# Side-chain swaps in a minibinder against a Parvarchaeum DUF424 protein

The binding site on the DUF424 domain-containing protein from Parvarchaeum poses a mixed chemical problem. Aliphatic and aromatic side chains lie among asparagines and exposed backbone groups, so a binder must cover nonpolar surface while accommodating polar atoms that would otherwise bond to water. All structures and binding outcomes here are computed by a prediction model, not measured.

Target sequence: MAFSMKIHNKGESNEIIAVCDSALLGKTLNDDEKEIEFLVSPDFYGNETLEWDEIKIALIRGSNINIIGNDVVELASKEGIINQNNTIDINGIKHAQVYVI

Starting binder sequence: RPPPRVGLRLEIPPGLADESDEELRRAFARALRRALPSLRSLAEGERVRFEVTMVAPAQSLAAQERILRILREAAREQ

A model of the two together, with the target as the first chain:
Amino acid sequence: MAFSMKIHNKGESNEIIAVCDSALLGKTLNDDEKEIEFLVSPDFYGNETLEWDEIKIALIRGSNINIIGNDVVELASKEGIINQNNTIDINGIKHAQVYVI
Amino acid sequence: RPPPRVGLRLEIPPGLADESDEELRRAFARALRRALPSLRSLAEGERVRFEVTMVAPAQSLAAQERILRILREAAREQ
């Protein structure tokens, strides 16, 4: 399993860590029922092939996060980073956003 | 130790989160009311990590920064 990650505003209170399954990069997910068109943009999610161990280290810092992909959602859920029951399904692909307020 | 986590589910029709700050604030207020018993059990001033589920996706930095700003403003007003 490979992932892409980009850390926005690193070290600031509005730091956002964006992670996706690498296989999704550049794809547009279309969910007709929910009327969602979701571009998995490299501008937001990066353009990397990273292993979970590197992703996990970033995600456990407690920053704001945005993740898309069934693999990243499953692994983040197992680590207690997100609650899998609080995800949205976009044409079979899970997406989660965690905001620290 | 990590801050206590309170799960909030914000359900907003597709596109409205980008077009109406007010609708996002209302969704947050509704979610907070549902979570009120859990919030009252926390220590005063304790930082809370909210987990947010949105119907409308956020896949750009500008969108997420806007959402984060609005949610933080709404939380201060509560």
């Amino acid at each position: 399993m490979a992932f892409s990650m980009k850390i926005h505003n690193k070290g600031e209170s509005n730091e956002i860590i964006a992670v996706c399954d690498s296989a999704l990069l550049g794809k547009t997910l279309n969910d007709d029922e929910k009327e969602i068109e979701f571009l998995v943009s490299p501008d937001f999610y990066g353009n990397e092939t990273l292993e979970w161990d590197e992703i996990k280290i970033a995600l456990i810092r407690g920053s704001n996060i945005n993740i898309i992909g069934n693999d990243v959602v499953e692994l983040a859920s197992k680590e207690g980073i997100i609650n899998q029951n609080n995800t949205i399904d976009i044409n079979g692909i899970k997406h989660a956003q965690v905001y620290v307020i | 130790r990590p801050p206590p986590r309170v799960g909030l589910r914000l359900e907003i029709p597709p596109g409205l989160a980008d077009e109406s700050d007010e609708e996002l604030r209302r969704a947050f207020a509704r979610a907070l009311r549902r979570a009120l018993p859990s919030l009252r059990s926390l220590a005063e001033g304790e930082r809370v990590r909210f987990e947010v589920t949105m119907v409308a996706p956020a896949q750009s930095l500008a969108a997420q920064e806007r959402i984060l700003r609005i949610l933080r403003e709404a939380a201060r007003e509560q």

The 78-residue binder meets the target mainly through its second strand, the following loop and its second helix. Each round applies one or more swaps to the current lead, the best design so far.

## Round 1: E65->Q

Binding after E65->Q is predicted to remain comparable, and the starting design stays the current lead. On the second helix, binder E65 hydrogen-bonds to target N9. Glutamine instead bonds to target N14 and rests against target I16, apparently trading one polar contact for another of similar value.

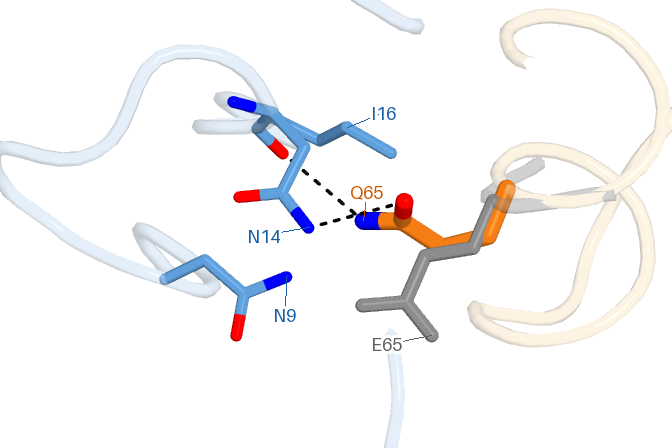
E65->Q beside target N9, N14 and I16, with the old side chain gray, the new one orange and target residues blue. The close-ups each come from a single predicted structure, whose polar contacts are dashed; the description keeps to bonds found in a majority of the models.

## Round 2: E51->R/E65->R/R72->Y

After E51->R/E65->R/R72->Y, the binder is expected to lose affinity relative to the current lead, so the swaps are dropped. On the second strand, binder R51 keeps glutamate's contact with target V98 and adds a hydrogen bond to the backbone of target I81. On the helix, binder R65 only grazes target N9, while Y72 still touches target I101 but lacks arginine's bonds to the backbone of target S13 and V100. Binder Q64 also loses its bond to target N66. These polar losses may outweigh the gain, although no swap is isolated.

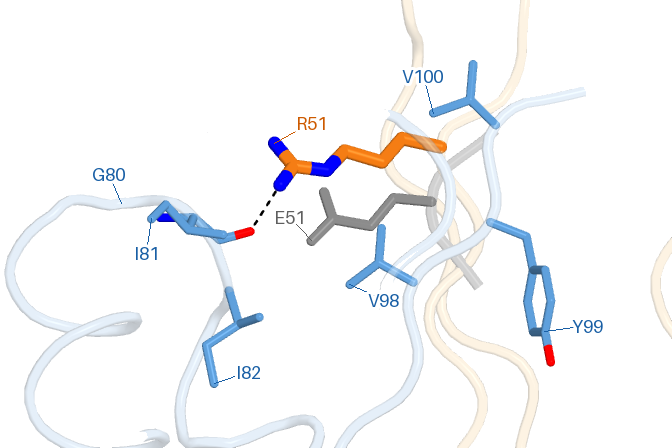
E51->R near target I81, I82 and V98, with the old binder overlaid on the new pose.

## Round 3: E51->D

Compared with the current lead, the binder carrying E51->D shows no clear change in predicted affinity and is not retained. The shorter aspartate scarcely reaches target V98, against which glutamate packs, while binder R49 gains a bond to the backbone of target G62. The packing at binder position 51 appears dispensable.

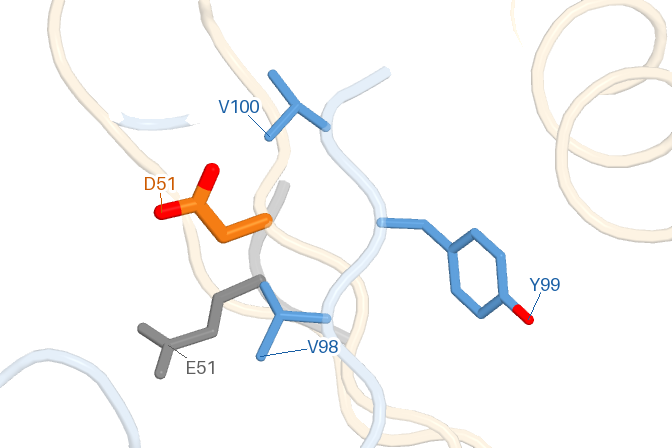
E51->D near target V98, Y99 and V100, with the old binder overlaid on the new pose.

## Round 4: R5->V

For the binder carrying R5->V, modelled association is on par with the current lead, which stays. Binder R5, on the first strand, hydrogen-bonds to the backbone of target G80 and I81, whereas valine makes no lasting contact. Those bonds may add little because water competes for the same groups.

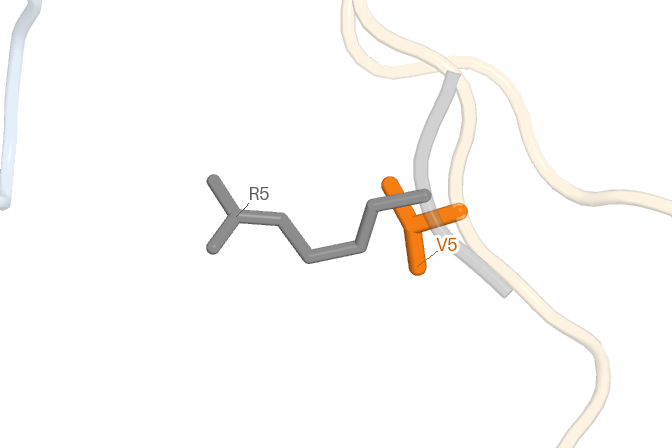
R5->V, with the old binder overlaid on the new pose and no target residue close enough to draw.

## Round 5: R49->F/F50->H/Q64->L

Predicted binding after R49->F/F50->H/Q64->L remains comparable, and the set is not kept. The new strand residues, binder F49 and H50, preserve contact with target V100 and I101, respectively. On the helix, binder L64 packs against target I16, F44 and Y99 but cannot form glutamine's hydrogen bonds to target N66 and Y99. Nonpolar packing may compensate, though opposing effects among the swaps are possible.

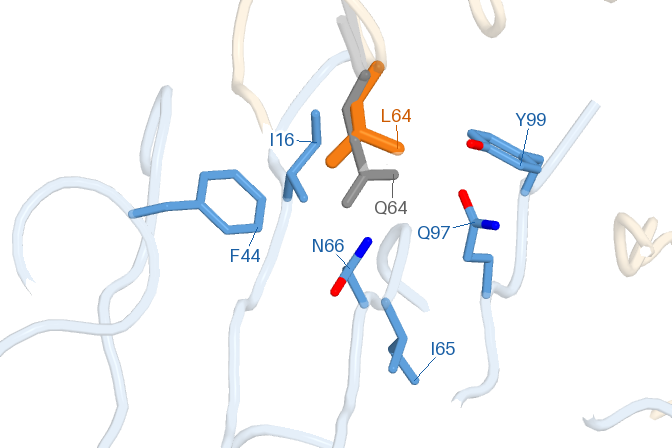
Q64->L among target I16, F44, N66 and Y99.

## Round 6: L71->H

After L71->H, the binder is expected to show a large loss in affinity, and the swap is rejected. Binder L71 extends from the second helix onto target Y99 and I101. With histidine, the binder has no reliably predicted placement, so its new contacts are unknown. A polar ring plausibly fits poorly into this hydrophobic contact.

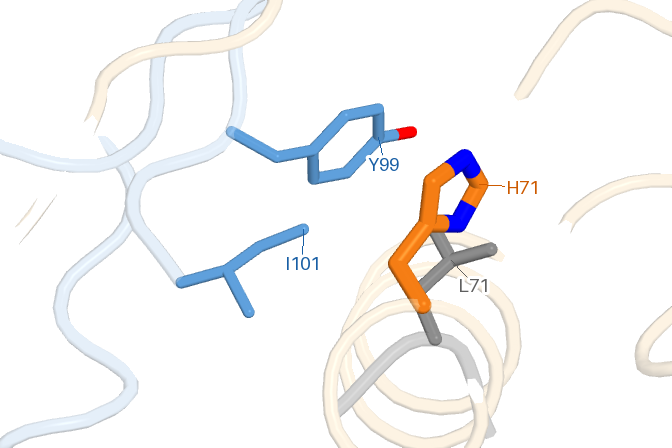
L71->H beside target Y99 and I101.

## Round 7: Q64->T

Compared with the current lead, the binder carrying Q64->T gains predicted affinity and becomes the new lead. Threonine packs against target I16 and Y99, giving up glutamine's hydrogen bonds and its contact with target F44. Elsewhere, binder L32 reaches target I101 and binder P57 reaches target I88. A smaller side chain may let the surfaces settle together better, but the contacts alone do not establish the cause.

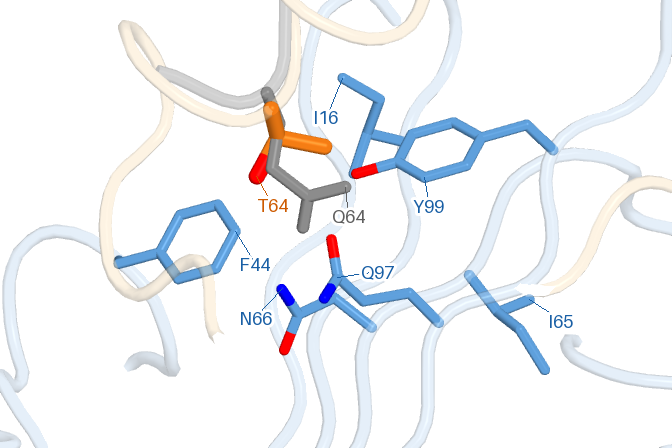
Q64->T among target I16, F44, N66 and Y99.

## Round 8: E51->D

With E51->D now added to the T64 binder, predicted association is on par with the current lead, and glutamate stays. Aspartate again retains only marginal contact with target V98. Binder T64 shifts from target I16 to F44, and other packing rearranges without evident net effect.

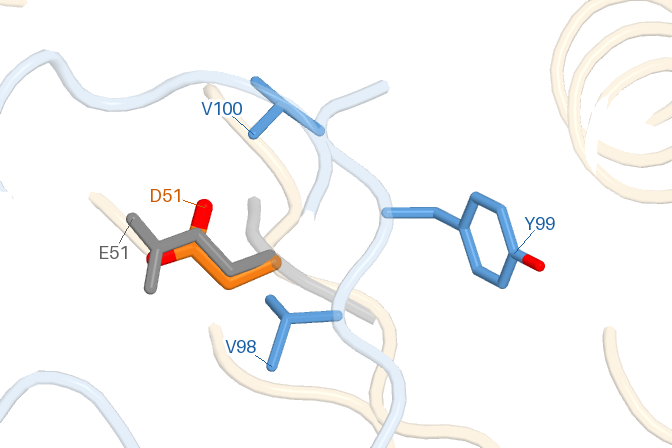
E51->D in the T64 binder, beside target V98, Y99 and V100.

## Round 9: V52->A

Binding after V52->A is predicted to remain comparable, leaving the lead unchanged. Binder V52 pairs its backbone with target Y99 and packs against target I101, while alanine makes only glancing contacts. Gains elsewhere, including binder E51 against target I82, may offset that loss.

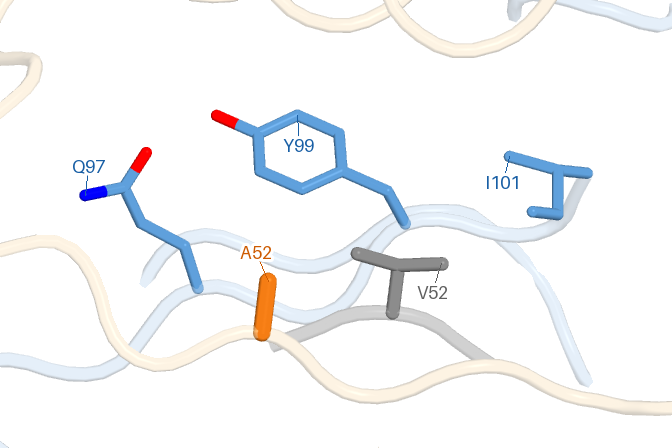
V52->A near target Q97, Y99 and I101.

## Round 10: G7->P/Q59->V/T64->Q

After G7->P/Q59->V/T64->Q, the binder is expected to bind more weakly than the current lead, and the set is discarded. Neither residue at binder position 7, on the first strand, holds a stable target contact. In the loop, valine loses binder Q59's packing against target F38 and its bonds to the backbone of target E37 and L39. Restored binder Q64 bonds to target N66, but the binder L32 and P57 contacts gained in round 7 disappear. The result fits a preference for threonine at 64 without isolating it.

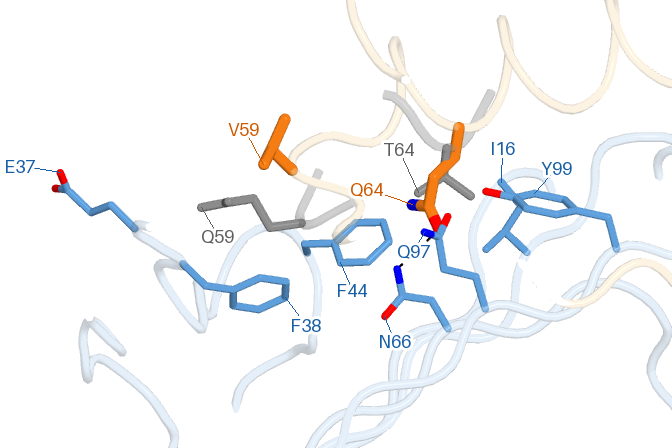
T64->Q and Q59->V near target I16, E37, F38, F44, N66 and Y99.

## Round 11: V52->I/L61->Y/E65->Q

Relative to the current lead, the binder carrying V52->I/L61->Y/E65->Q shows similar predicted affinity and is not adopted. Binder I52 preserves the strand pairing and adds packing against target Y99. On the helix, binder Y61 keeps leucine's contacts with target H8 and F44 and bonds to target N9, while binder Q65 switches from that asparagine to target N14. The contacts do not explain why these additions bring no gain.

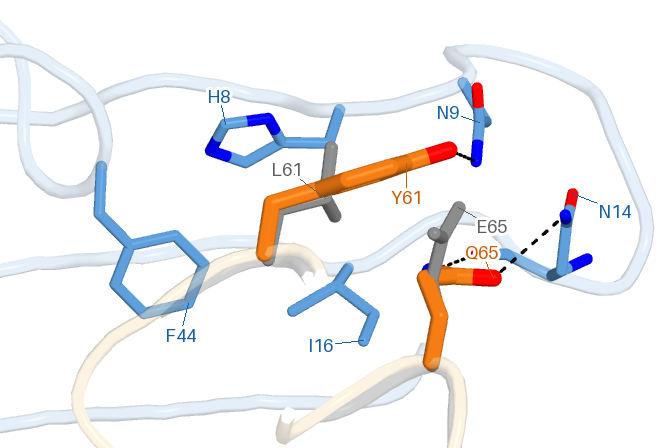
L61->Y and E65->Q near target H8, N9, N14 and F44.

## Round 12: T53->Y

For the binder carrying T53->Y, association is predicted to be favored over the current lead, and the swap is carried forward. On the second strand, threonine touches target N86, whereas tyrosine spans target N86 and V98. Binder E51 leaves target V98, and binder F28 replaces L32 against target I101. The broad ring probably covers this partly polar, partly aliphatic surface more effectively.

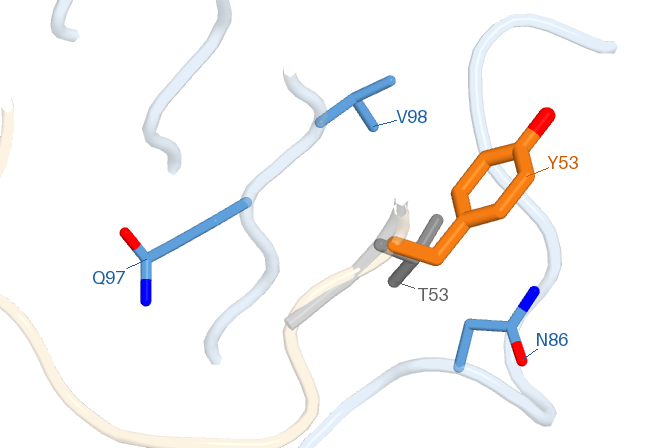
T53->Y beside target N86, Q97 and V98.

## Round 13: M54->H/Q59->M/T64->L

Predicted binding deteriorates sharply after M54->H/Q59->M/T64->L, and the lead is unchanged. Binder M54 pairs its backbone with target Q97 and packs against target Q97 and Y99; histidine retains only the Q97 packing. Binder M59 touches target F38 and F44 but lacks glutamine's hydrogen bonds, while L64 contacts the same residues as threonine. Binder A58 also loses its backbone bond to target N66. Disruption of the strand and loop is a plausible cause, but no single swap can be blamed.

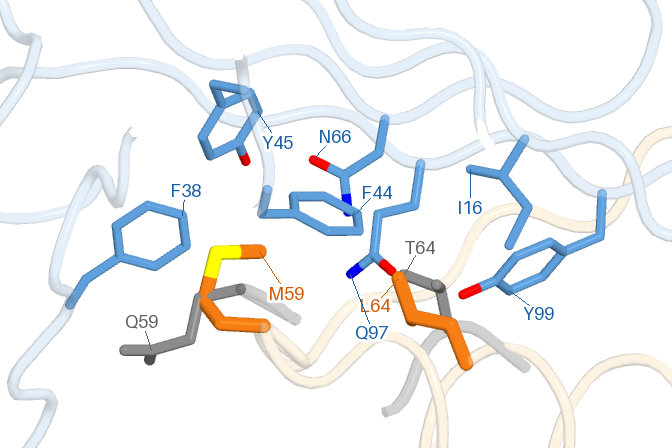
Q59->M and T64->L near target I16, F38, F44 and Y99.

## Round 14: A56->I

After A56->I, the binder is expected to match the current lead in affinity, so alanine stays. This loop position bonds to target Q97 through its backbone with either residue, which probably explains the tolerance.

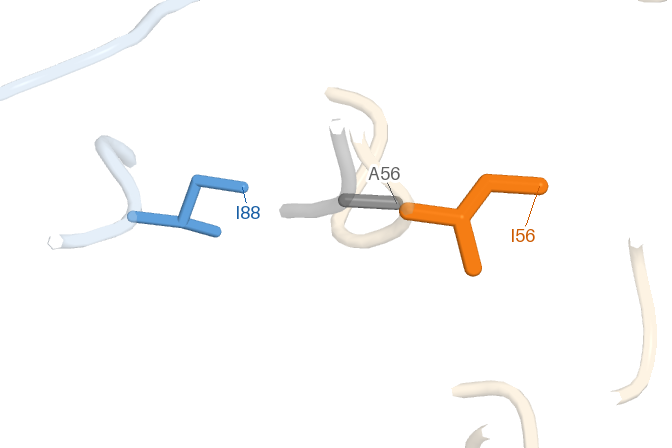
A56->I near target I88.

## Round 15: V48->I/V55->M/A75->R

Compared with the current lead, the binder carrying V48->I/V55->M/A75->R gains predicted affinity and takes its place. Binder loop residue 48 only brushes target I101 before and after. Binder M55 extends valine's contact with target N86 along T87 and I88. On the helix, where alanine hardly reaches target I101, binder R75 packs against it and bonds to its backbone. That residue ends the target chain, and a terminal carboxylate would suit arginine. Binder Y53 also gains contacts with target I82 and N83, while binder R72 loses its bond to target V100. Longer reach may explain the gain, but the credit belongs to the set.

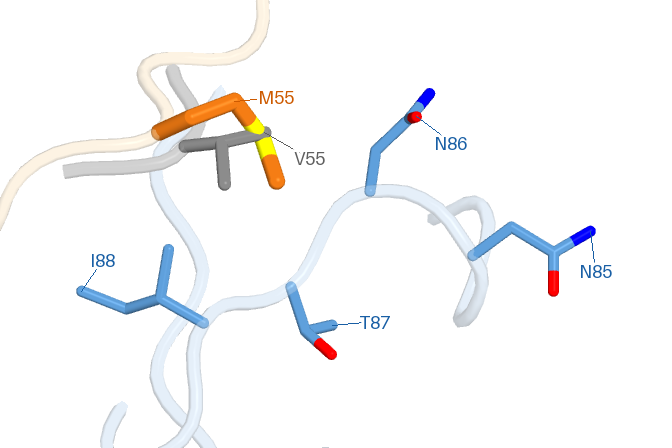
V55->M beside target N85, N86, T87 and I88.

## Round 16: A56->Q

For the binder carrying A56->Q, computed association is on par with the current lead, and the swap is not kept. The backbone bond to target Q97 persists, as it does with isoleucine, suggesting that side-chain polarity matters little here.

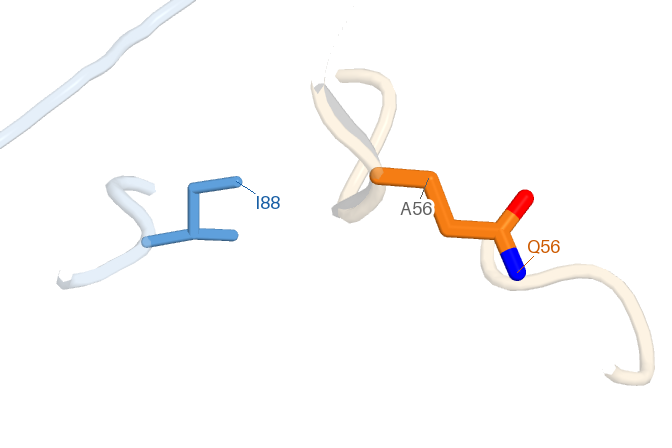
A56->Q near target I88.

## Round 17: Q59->G

Binding after Q59->G is predicted to remain comparable, and glutamine stays. Glycine gives up the bonds to the backbone of target E37 and L39 and only skims target F38. Losing those bonds is therefore unlikely, by itself, to explain rounds 10 and 13.

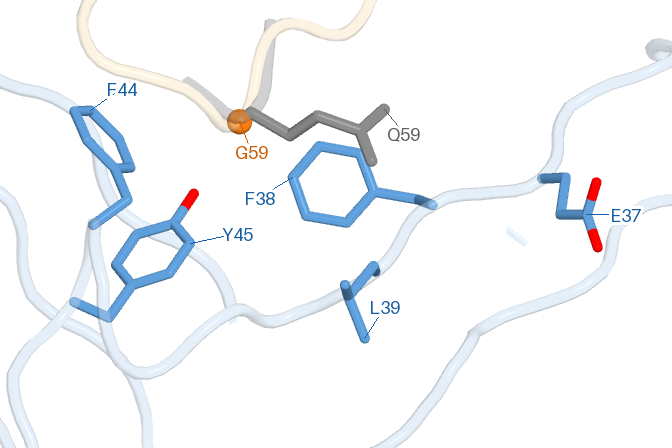
Q59->G near target E37, F38, L39, F44 and Y45.

## The resulting design

The best design combines Q64->T, T53->Y and V48->I/V55->M/A75->R. It is predicted to bind far better than the starting binder, with a confidently modelled interface.

Final binder sequence: RPPPRVGLRLEIPPGLADESDEELRRAFARALRRALPSLRSLAEGERIRFEVYMMAPAQSLAATERILRILREARREQ

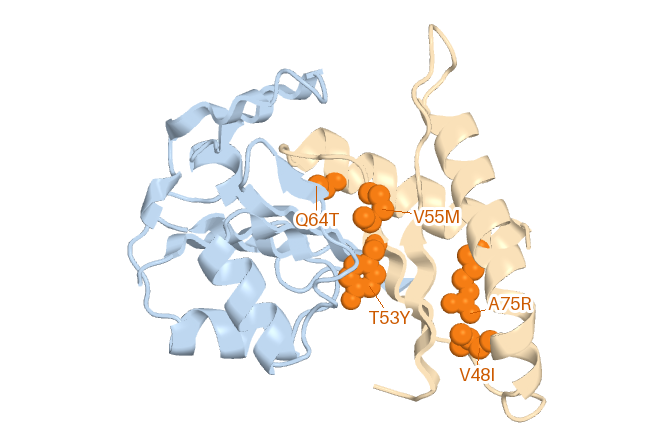
The final complex, with the target pale blue, the binder pale orange and side chains that differ from the start as orange spheres.

## What the target asks of a binder

The predictions favor a strand that pairs binder F50, V52 and M54 with the backbone of target I101, Y99 and Q97, followed by a loop anchored through the backbone of binder A56 and A58. Alongside it, binder I67, L68 and L71 cover target Y99 with aliphatic side chains, and binder L61 meets target H8 and F44.

Single swaps support a compact threonine at binder position 64 and a broad tyrosine at 53. A long nonpolar side chain at 55 and an arginine at 75 are favored as part of a set with I48. Binder positions 5, 51, 52, 56, 59 and 65 tolerate the single swaps tried, so a visible contact does not guarantee a predicted benefit.

The clearest thing to avoid is histidine in place of binder L71. The combinations that replace binder M54 or R72, or restore glutamine at 64, are also disfavored, although their individual effects remain unresolved.